# Substitutions in a minibinder against an ABC transporter ATP-binding protein

The target is the ATP-binding protein of an ABC transporter.

Target sequence: MTDILTVKDLGMKFEDKVIFKDLNFTLSKGSMTALLGANGTGKTTLIRILMGMLQPTTGSFKFAPDTKVGYVPQFRNLDADYPLSIRAFVELNTPLFKNARVKARVNQILKETHLLDIQNTRMGEASGGQKQRAYLAQALLDKPDFIILDEATASLDPVAKEELMSLIKHLNEKHAMTVLFTTHDIPLAKKYMKDYLLFKDKGLVAGKIKDLTEEVGEE

Starting binder sequence: MTADEVEYLAVQARVVAAFMAELAKQGRPFTEKDAEHMADFIDLHLMQVRFRIRQRRQRRERRRRR

The two are predicted to dock like this:
Amino acid sequence: MTDILTVKDLGMKFEDKVIFKDLNFTLSKGSMTALLGANGTGKTTLIRILMGMLQPTTGSFKFAPDTKVGYVPQFRNLDADYPLSIRAFVELNTPLFKNARVKARVNQILKETHLLDIQNTRMGEASGGQKQRAYLAQALLDKPDFIILDEATASLDPVAKEELMSLIKHLNEKHAMTVLFTTHDIPLAKKYMKDYLLFKDKGLVAGKIKDLTEEVGEE
Amino acid sequence: MTADEVEYLAVQARVVAAFMAELAKQGRPFTEKDAEHMADFIDLHLMQVRFRIRQRRQRRERRRRR
């Protein structure tokens, strides 16, 4: 079993406010892990540390060598007059001068994310689910080994949530992509994830998703 | 200018080029709202750029220790 991420004695505080302390966990390559906890318990802070945007107060973390990390943010509603098409939006994560190989990669990713047939639709006119799949498509262009879904299903309707998570499961099964999904949607996590990390008492508790009780989600 | 700084500029250049190309196809002028959309996109993708920069810095530090 090969670890893609190891976190050791990780702590974070802002001035005198402790966000978390003594976090210890590992993620295996190809795992699907839910990061759970109420808002304000440290989920976003941990993600920012892992992405290198915030230095931890104590402790350390290490990705396996040459790990490529993709990031899918929480859905953002774009104005109807947003000018970029779905394809143009996805292509923002490609080189300025695009050769045939890059264009073929964009086509492949648009097909995998079910956007190819609507690639000329403007982002402002796309559904919330289509917008979120466009953010996912953009992240996939870098061929990540590990993808972070940062509340990526929040504010999506139930059908759109299922569509996105089914696509994530497909990527995990077909490409062995490692998934870390931050959410407070417990039923969705139980349906699609295999492991959990739960923020509790400024620390983390780890377990298998099958052992997760309903009481966790009601705090 | 470092390679990392060039990458930050490249993201901005790609965003500007994409918006201008699309607006030209629509035949409409650039607006303050378009500027806001470009700024929002740049902010959204800064995390990915910073992660790549950090990975390159760590590789350079390993080489210097050898």

All structures and binding effects described here are computed predictions, and none has been measured.

Design 1. With F19L+R28E, the binder is predicted to bind worse than the starting design. Its Phe19, on the first helix, originally rests on target Tyr82, Pro83 and Leu84, while its loop residue Arg28 grazes target Asp81 and Pro83. The variant cannot be placed reliably, so its contacts are unknown. Leucine may cover the patch less well than a ring, or glutamate may be repelled by Asp81.

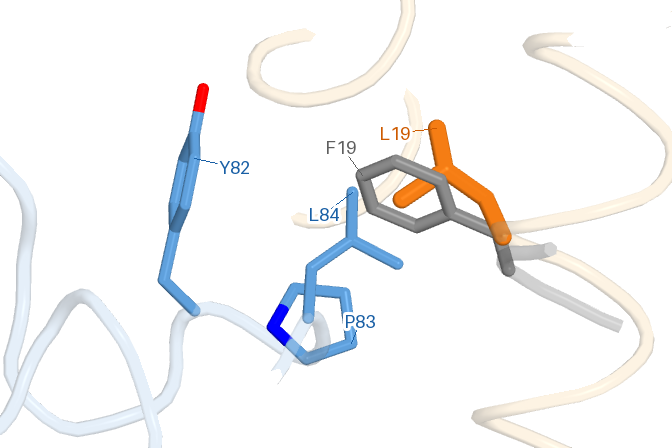
F19L beside target Tyr82, Pro83 and Leu84, with the old side chain gray, the new one orange and target residues blue. Here and below, any dashes link polar atoms that lie close in one sampled model; the description keeps to bonds found in a majority of the models.

Design 2. H45E+R50K leaves predicted binding about level with the starting design. On the binder's second helix, His45 hydrogen-bonds to target Gln138, whereas Glu45 only brushes that area. Lys50 lies against target Met53 as the arginine does. New contacts from binder Arg28 to target Asp81 and binder Asp40 to target Arg76 may offset the lost bond. Neither substitution is kept.

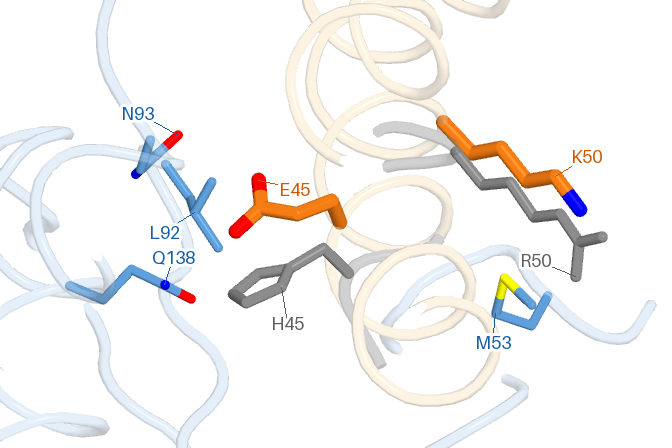
H45E+R50K with target Met53, Leu92, Asn93 and Gln138.

Design 3. R14F+E22M is predicted to bind worse than the starting design. Binder Arg14 hydrogen-bonds to the backbone of target Leu92 and Thr94 and lies along Thr94, Pro95 and Leu96, while binder Glu22 leans on target Pro83 and Leu84. No dependable arrangement emerges for the variant. A phenylalanine side chain cannot make those hydrogen bonds, a plausible cost, though the methionine may also contribute.

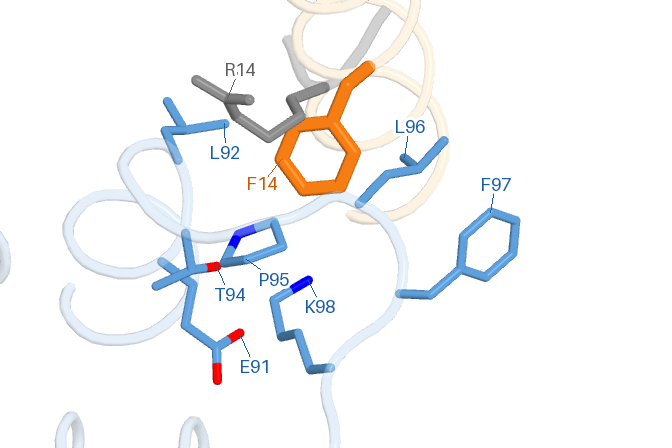
R14F laid onto the earlier design's pose, near target Leu92, Thr94, Pro95 and Leu96.

Design 4. For E22K+M47N, the prediction is worse binding than at the start. Binder Met47 originally sits against target Met53 and Tyr71, and binder Glu22 against target Pro83 and Leu84. Where the replacements sit is uncertain. Short, polar asparagine seems a poor match for a surface of sulfur and aromatic carbon, but its effect cannot be separated from the charge reversal at position 22.

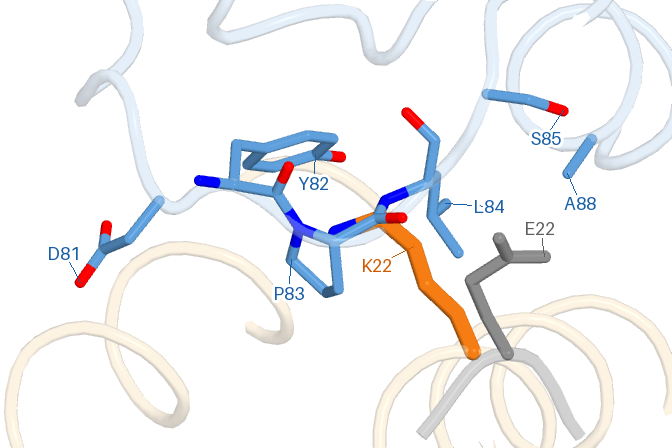
E22K superimposed on the earlier design's pose, near target Pro83, Leu84 and Ser85.

Design 5. F19Y+F51L is predicted to bind about as well as the starting design, which remains the best design so far. Binder Tyr19 holds on to target Tyr82 and Pro83 but not Leu84. Binder Phe51 meets a hydrophobic cluster of target Met51, Phe63 and Val69, and the smaller leucine no longer reaches Phe63. Both substitutions preserve the general character of the side chain, which may be why the pair is tolerated.

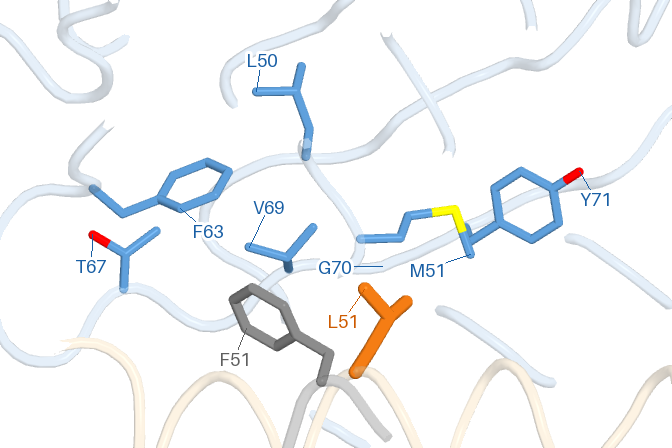
F51L among target Met51, Phe63 and Val69.

Design 6. F51I+R54L makes no clear difference to predicted binding and is not carried forward. Binder Ile51 retains target Met51 and Val69 while losing Phe63, and position 54 shifts from target Gly52 to Phe61. Farther along the helix, binder Gln58 gains a hydrogen bond to the target's Phe63 backbone, and binder Arg62 meets target Pro65. These gains may balance the missing ring.

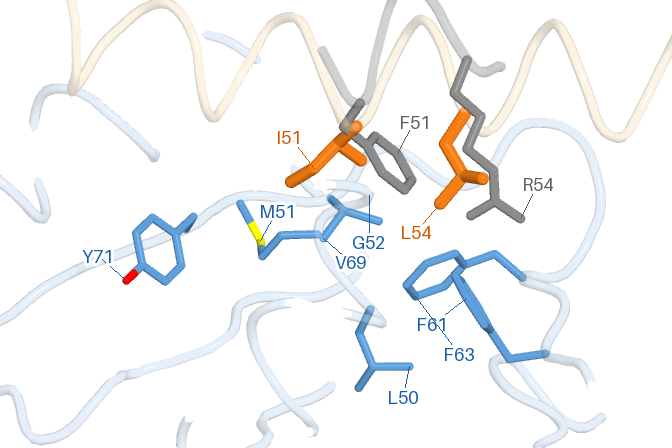
F51I+R54L with target Met51, Gly52, Phe61, Phe63 and Val69.

Design 7. With K33L+Q55L, predicted binding is about the same, and the starting design stays in place. Binder Lys33 originally forms a salt bridge with target Asp79, and binder Gln55 hydrogen-bonds to the backbone of target Thr67. Leucine side chains can do neither. The variant's position on the target is unresolved, however, so contacts do not explain why the change costs so little.

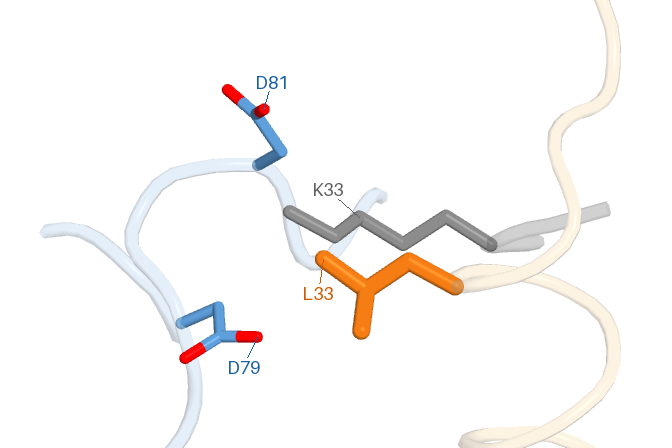
K33L near target Asp79 and Asp81.

Design 8. M47I+R54T roughly matches the starting design in predicted binding and is set aside. Binder Ile47 touches target Met53 and Tyr71 just as methionine does, while Thr54 gives up the arginine's contact with target Gly52. Taken with the asparagine of design 4, this suggests that position 47 needs hydrophobic character more than a particular shape, although neither substitution is tested alone.

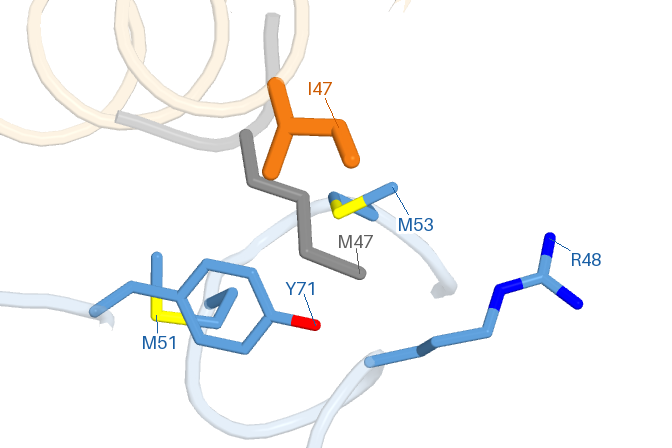
M47I beside target Arg48, Met51, Met53 and Tyr71.

Design 9. Worse binding than the starting design is predicted for F19L+R50I. The substitutions replace the binder ring that covers target Tyr82, Pro83 and Leu84 and the arginine that lies on target Met53, and the resulting complex is too uncertain to interpret. F19L also appears in design 1 with the same outcome, which points to a need for the ring without proving it.

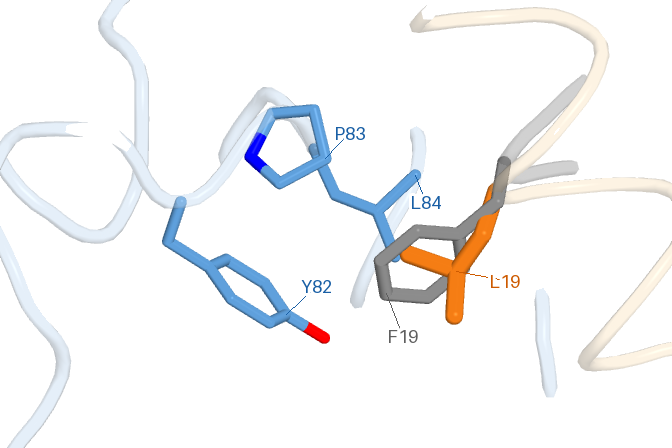
F19L against target Tyr82, Pro83 and Leu84.

Design 10. R54W+R59K leaves predicted binding essentially unchanged and is not retained. Binder Trp54 keeps the contact with target Gly52 and extends to Phe61, while binder Lys59 preserves the salt bridge to target Asp66. Elsewhere, binder Phe41 loses touch with target Gln138. Leucine, threonine and tryptophan have each occupied position 54 without a clear effect, so this site appears permissive.

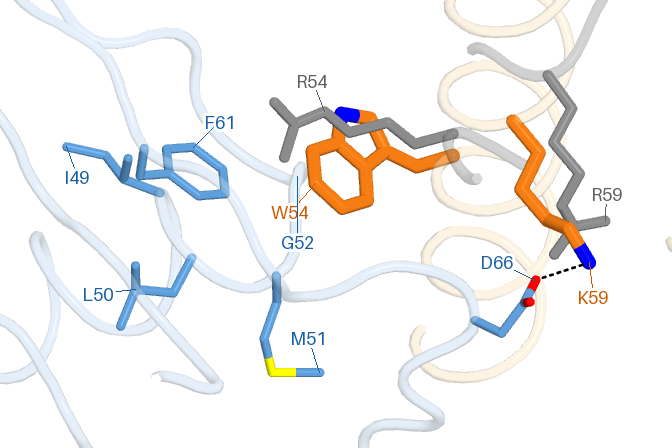
R54W+R59K with target Gly52, Phe61 and Asp66.

Design 11. R14N+F41D is predicted to bind far better than the starting design and becomes the best design so far. Binder Asn14 keeps the hydrogen bonds to the backbone of target Leu92 and Thr94, still touches Leu96, and adds a hydrogen bond to Lys98. A neutral amide may suit the neighborhood of that lysine better than a positive arginine. Binder Phe41 lies against target Phe89, Leu92 and Gln138, whereas Asp41 keeps only Leu92 of these and hydrogen-bonds to Tyr82. The adjacent binder Asp40 also settles against target Arg76. Well-placed polar groups seem to outweigh the lost bulk, but the gain belongs to the pair, and both substitutions are carried forward.

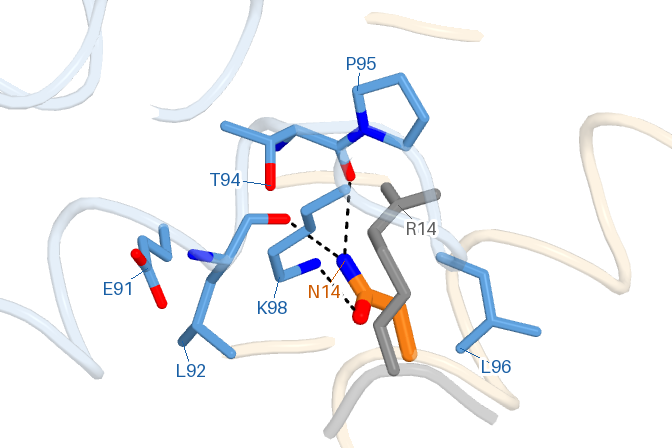
R14N beside target Leu92, Thr94, Leu96 and Lys98.

Design 12. Adding D40S+D41E gives about the same predicted binding as design 11, and the pair is not kept. Binder Ser40 loses the salt bridge that Asp40 makes with target Arg76. The longer Glu41 takes over that bridge, keeps the hydrogen bond to target Tyr82, and touches Phe89 as well as Leu92. It appears that either binder position can supply the arginine's acidic partner.

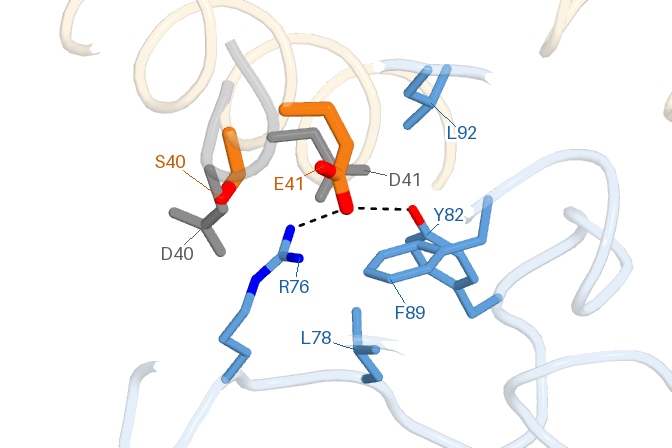
D40S+D41E with target Arg76, Tyr82, Phe89 and Leu92.

Design 13. R50Y+R59N is predicted to bind much like design 11, which remains the best design so far. Binder Arg50 has no stable partner in that design, and tyrosine here reaches target Met53. Binder Asn59 forfeits the salt bridge to target Asp66, while binder Gln58 picks up contacts with target Lys62 and the Phe61 backbone. The gains and losses plausibly cancel.

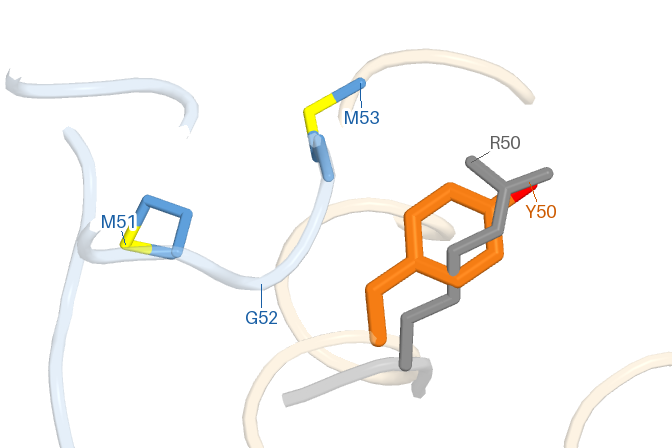
R50Y near target Met51, Gly52 and Met53.

Design 14. With R28S+H37L, the binder is predicted to bind far worse than design 11. Its Arg28 hydrogen-bonds to the backbone of target Asp81, a link that the short serine loses. Binder Leu37 still touches target Tyr82 but lacks histidine's polar, aromatic ring. Packing also lapses between binder Asp40 and target Arg76, and between binder Leu44 and target Tyr135. Both substitutions face the same target loop, which suggests a sensitive region, though either could account for most of the loss.

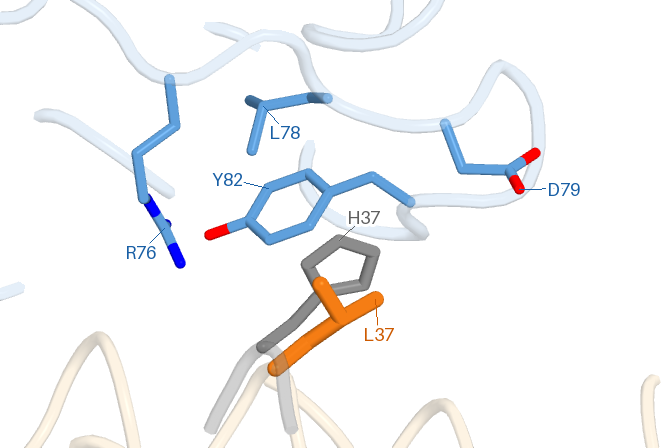
H37L beside target Arg76, Leu78, Asp79 and Tyr82.

Design 15. E22I+F51L worsens predicted binding relative to design 11. Binder Ile22 touches target Pro83 and Leu84 as glutamate does, while binder Leu51 keeps target Met51 and Val69 but loses Phe63. The salt bridge from binder Asp40 to target Arg76 also disappears. Because F51L is tolerated in design 5, the smaller side chain is an incomplete explanation, and position 22 or the changed background may matter.

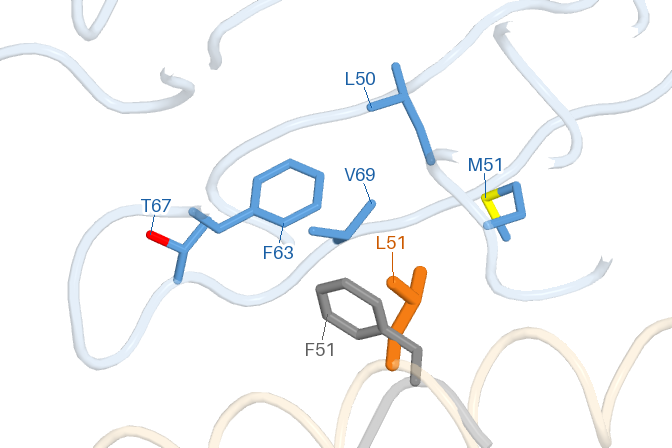
F51L with target Leu50, Met51, Phe63, Thr67 and Val69.

Design 16. Predicted binding holds steady with F19Y+A39L, so design 11 stays the best design so far. Binder Tyr19 covers target Pro83 and Leu84 but slips off Tyr82, and binder position 39 makes no lasting contact as either alanine or leucine. As in design 5, tyrosine seems an adequate replacement for phenylalanine, perhaps because a flat aromatic face stacks well on proline.

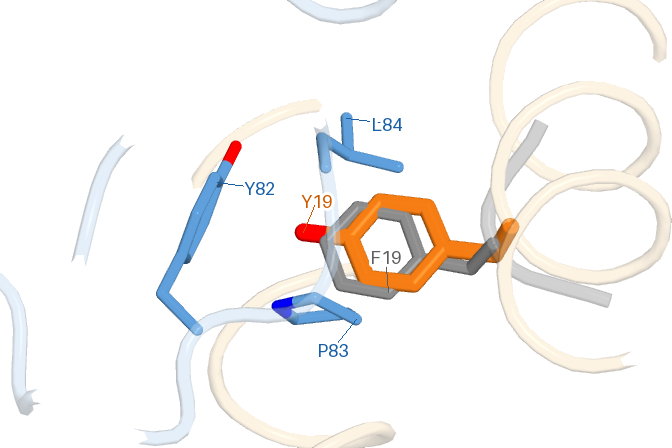
F19Y against target Tyr82, Pro83 and Leu84.

Design 17. H37Y+R59D is predicted to bind better than design 11, and both substitutions are carried forward. Where binder His37 touches only target Tyr82, Tyr37 spreads across Asn77, Asp81, Tyr82 and Pro83 and hydrogen-bonds to Asp81. Binder Asp59 exchanges the salt bridge with target Asp66 for a hydrogen bond to its backbone and contact with Pro65, although this brings two negative charges close together. Binder Gln55 and Gln58 gain hydrogen bonds to the target backbone at Ala64 and Phe63, respectively, while binder Asp40 loses its bridge to target Arg76. The broader reach of tyrosine is an attractive explanation, but the rearrangement near position 59 may contribute too.

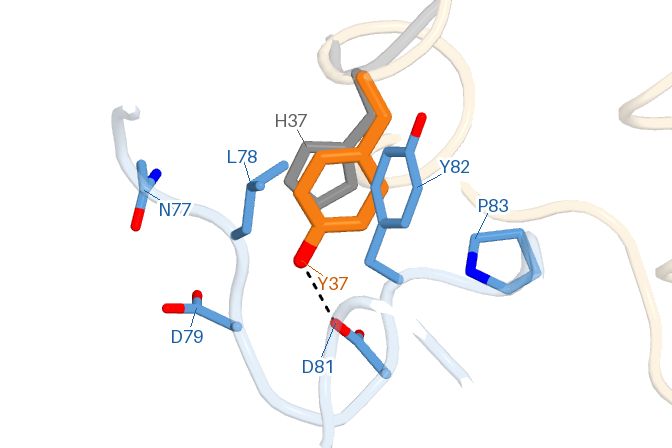
H37Y among target Asn77, Asp81, Tyr82 and Pro83.

Design 18. For E22Y+Y37F, predicted binding is worse than for design 17. Binder Phe37 still lies on target Asp81, Tyr82 and Pro83 and trades Asn77 for Asp79, but without a hydroxyl it loses the hydrogen bond to Asp81. Binder Tyr22 leaves target Pro83, keeps Leu84, and reaches Ala88 and Ser85, hydrogen-bonding to the latter. Binder Lys33 gains a salt bridge to target Asp81. These additions apparently fail to make up for the missing hydroxyl, the loss of Glu22, or both.

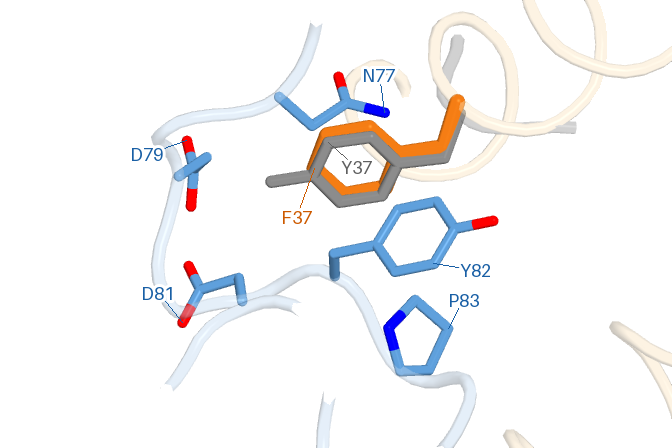
Y37F among target Asn77, Asp79, Asp81, Tyr82 and Pro83.

The best design overall is design 17, which carries R14N+H37Y+F41D+R59D. It is predicted to bind far better than the starting design, and its interface is modelled with confidence.

Final binder sequence: MTADEVEYLAVQANVVAAFMAELAKQGRPFTEKDAEYMADDIDLHLMQVRFRIRQRRQDRERRRRR

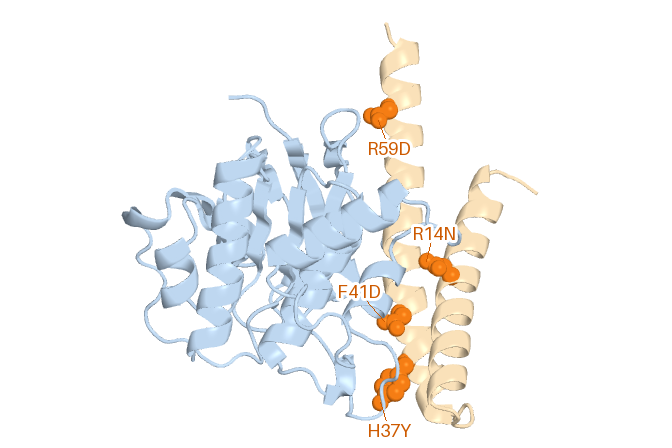
The final complex, with the target pale blue, the binder pale orange and the side chains that differ from the start as orange spheres.

The predictions favor a binder that surrounds the target loop from Asp81 to Leu84 with aromatic rings and hydrogen-bonding groups. On the binder, this means phenylalanine or tyrosine at 19, arginine at 28 to reach the loop's backbone, tyrosine at 37 to bond with target Asp81, and an acidic residue at 41 to bond with target Tyr82. At binder position 14, they favor asparagine, which engages both the target backbone and Lys98. Since every substitution comes in a pair, these individual preferences are inferences.

Along the second helix, the favored designs keep hydrophobic side chains at binder positions 44, 47 and 51, facing target Pro73 and Tyr135, Met53 and Tyr71, and Met51, Phe63 and Val69, respectively. Phenylalanine is the safest choice at 51. Polar links accompany them, from binder His45 to target Gln138, from binder Arg52 to target Asp142, and from the binder's glutamines to the target backbone. Binder positions 50, 54 and 59 accept varied side chains, and the salt bridge to target Asp66 appears dispensable.

The predictions argue against leucine at binder position 19, phenylalanine at 14, asparagine at 47 and, most strongly, serine at 28 combined with leucine at 37. They also favor keeping binder Glu22, since every design that replaces it is predicted to bind worse, although its contacts do not show why.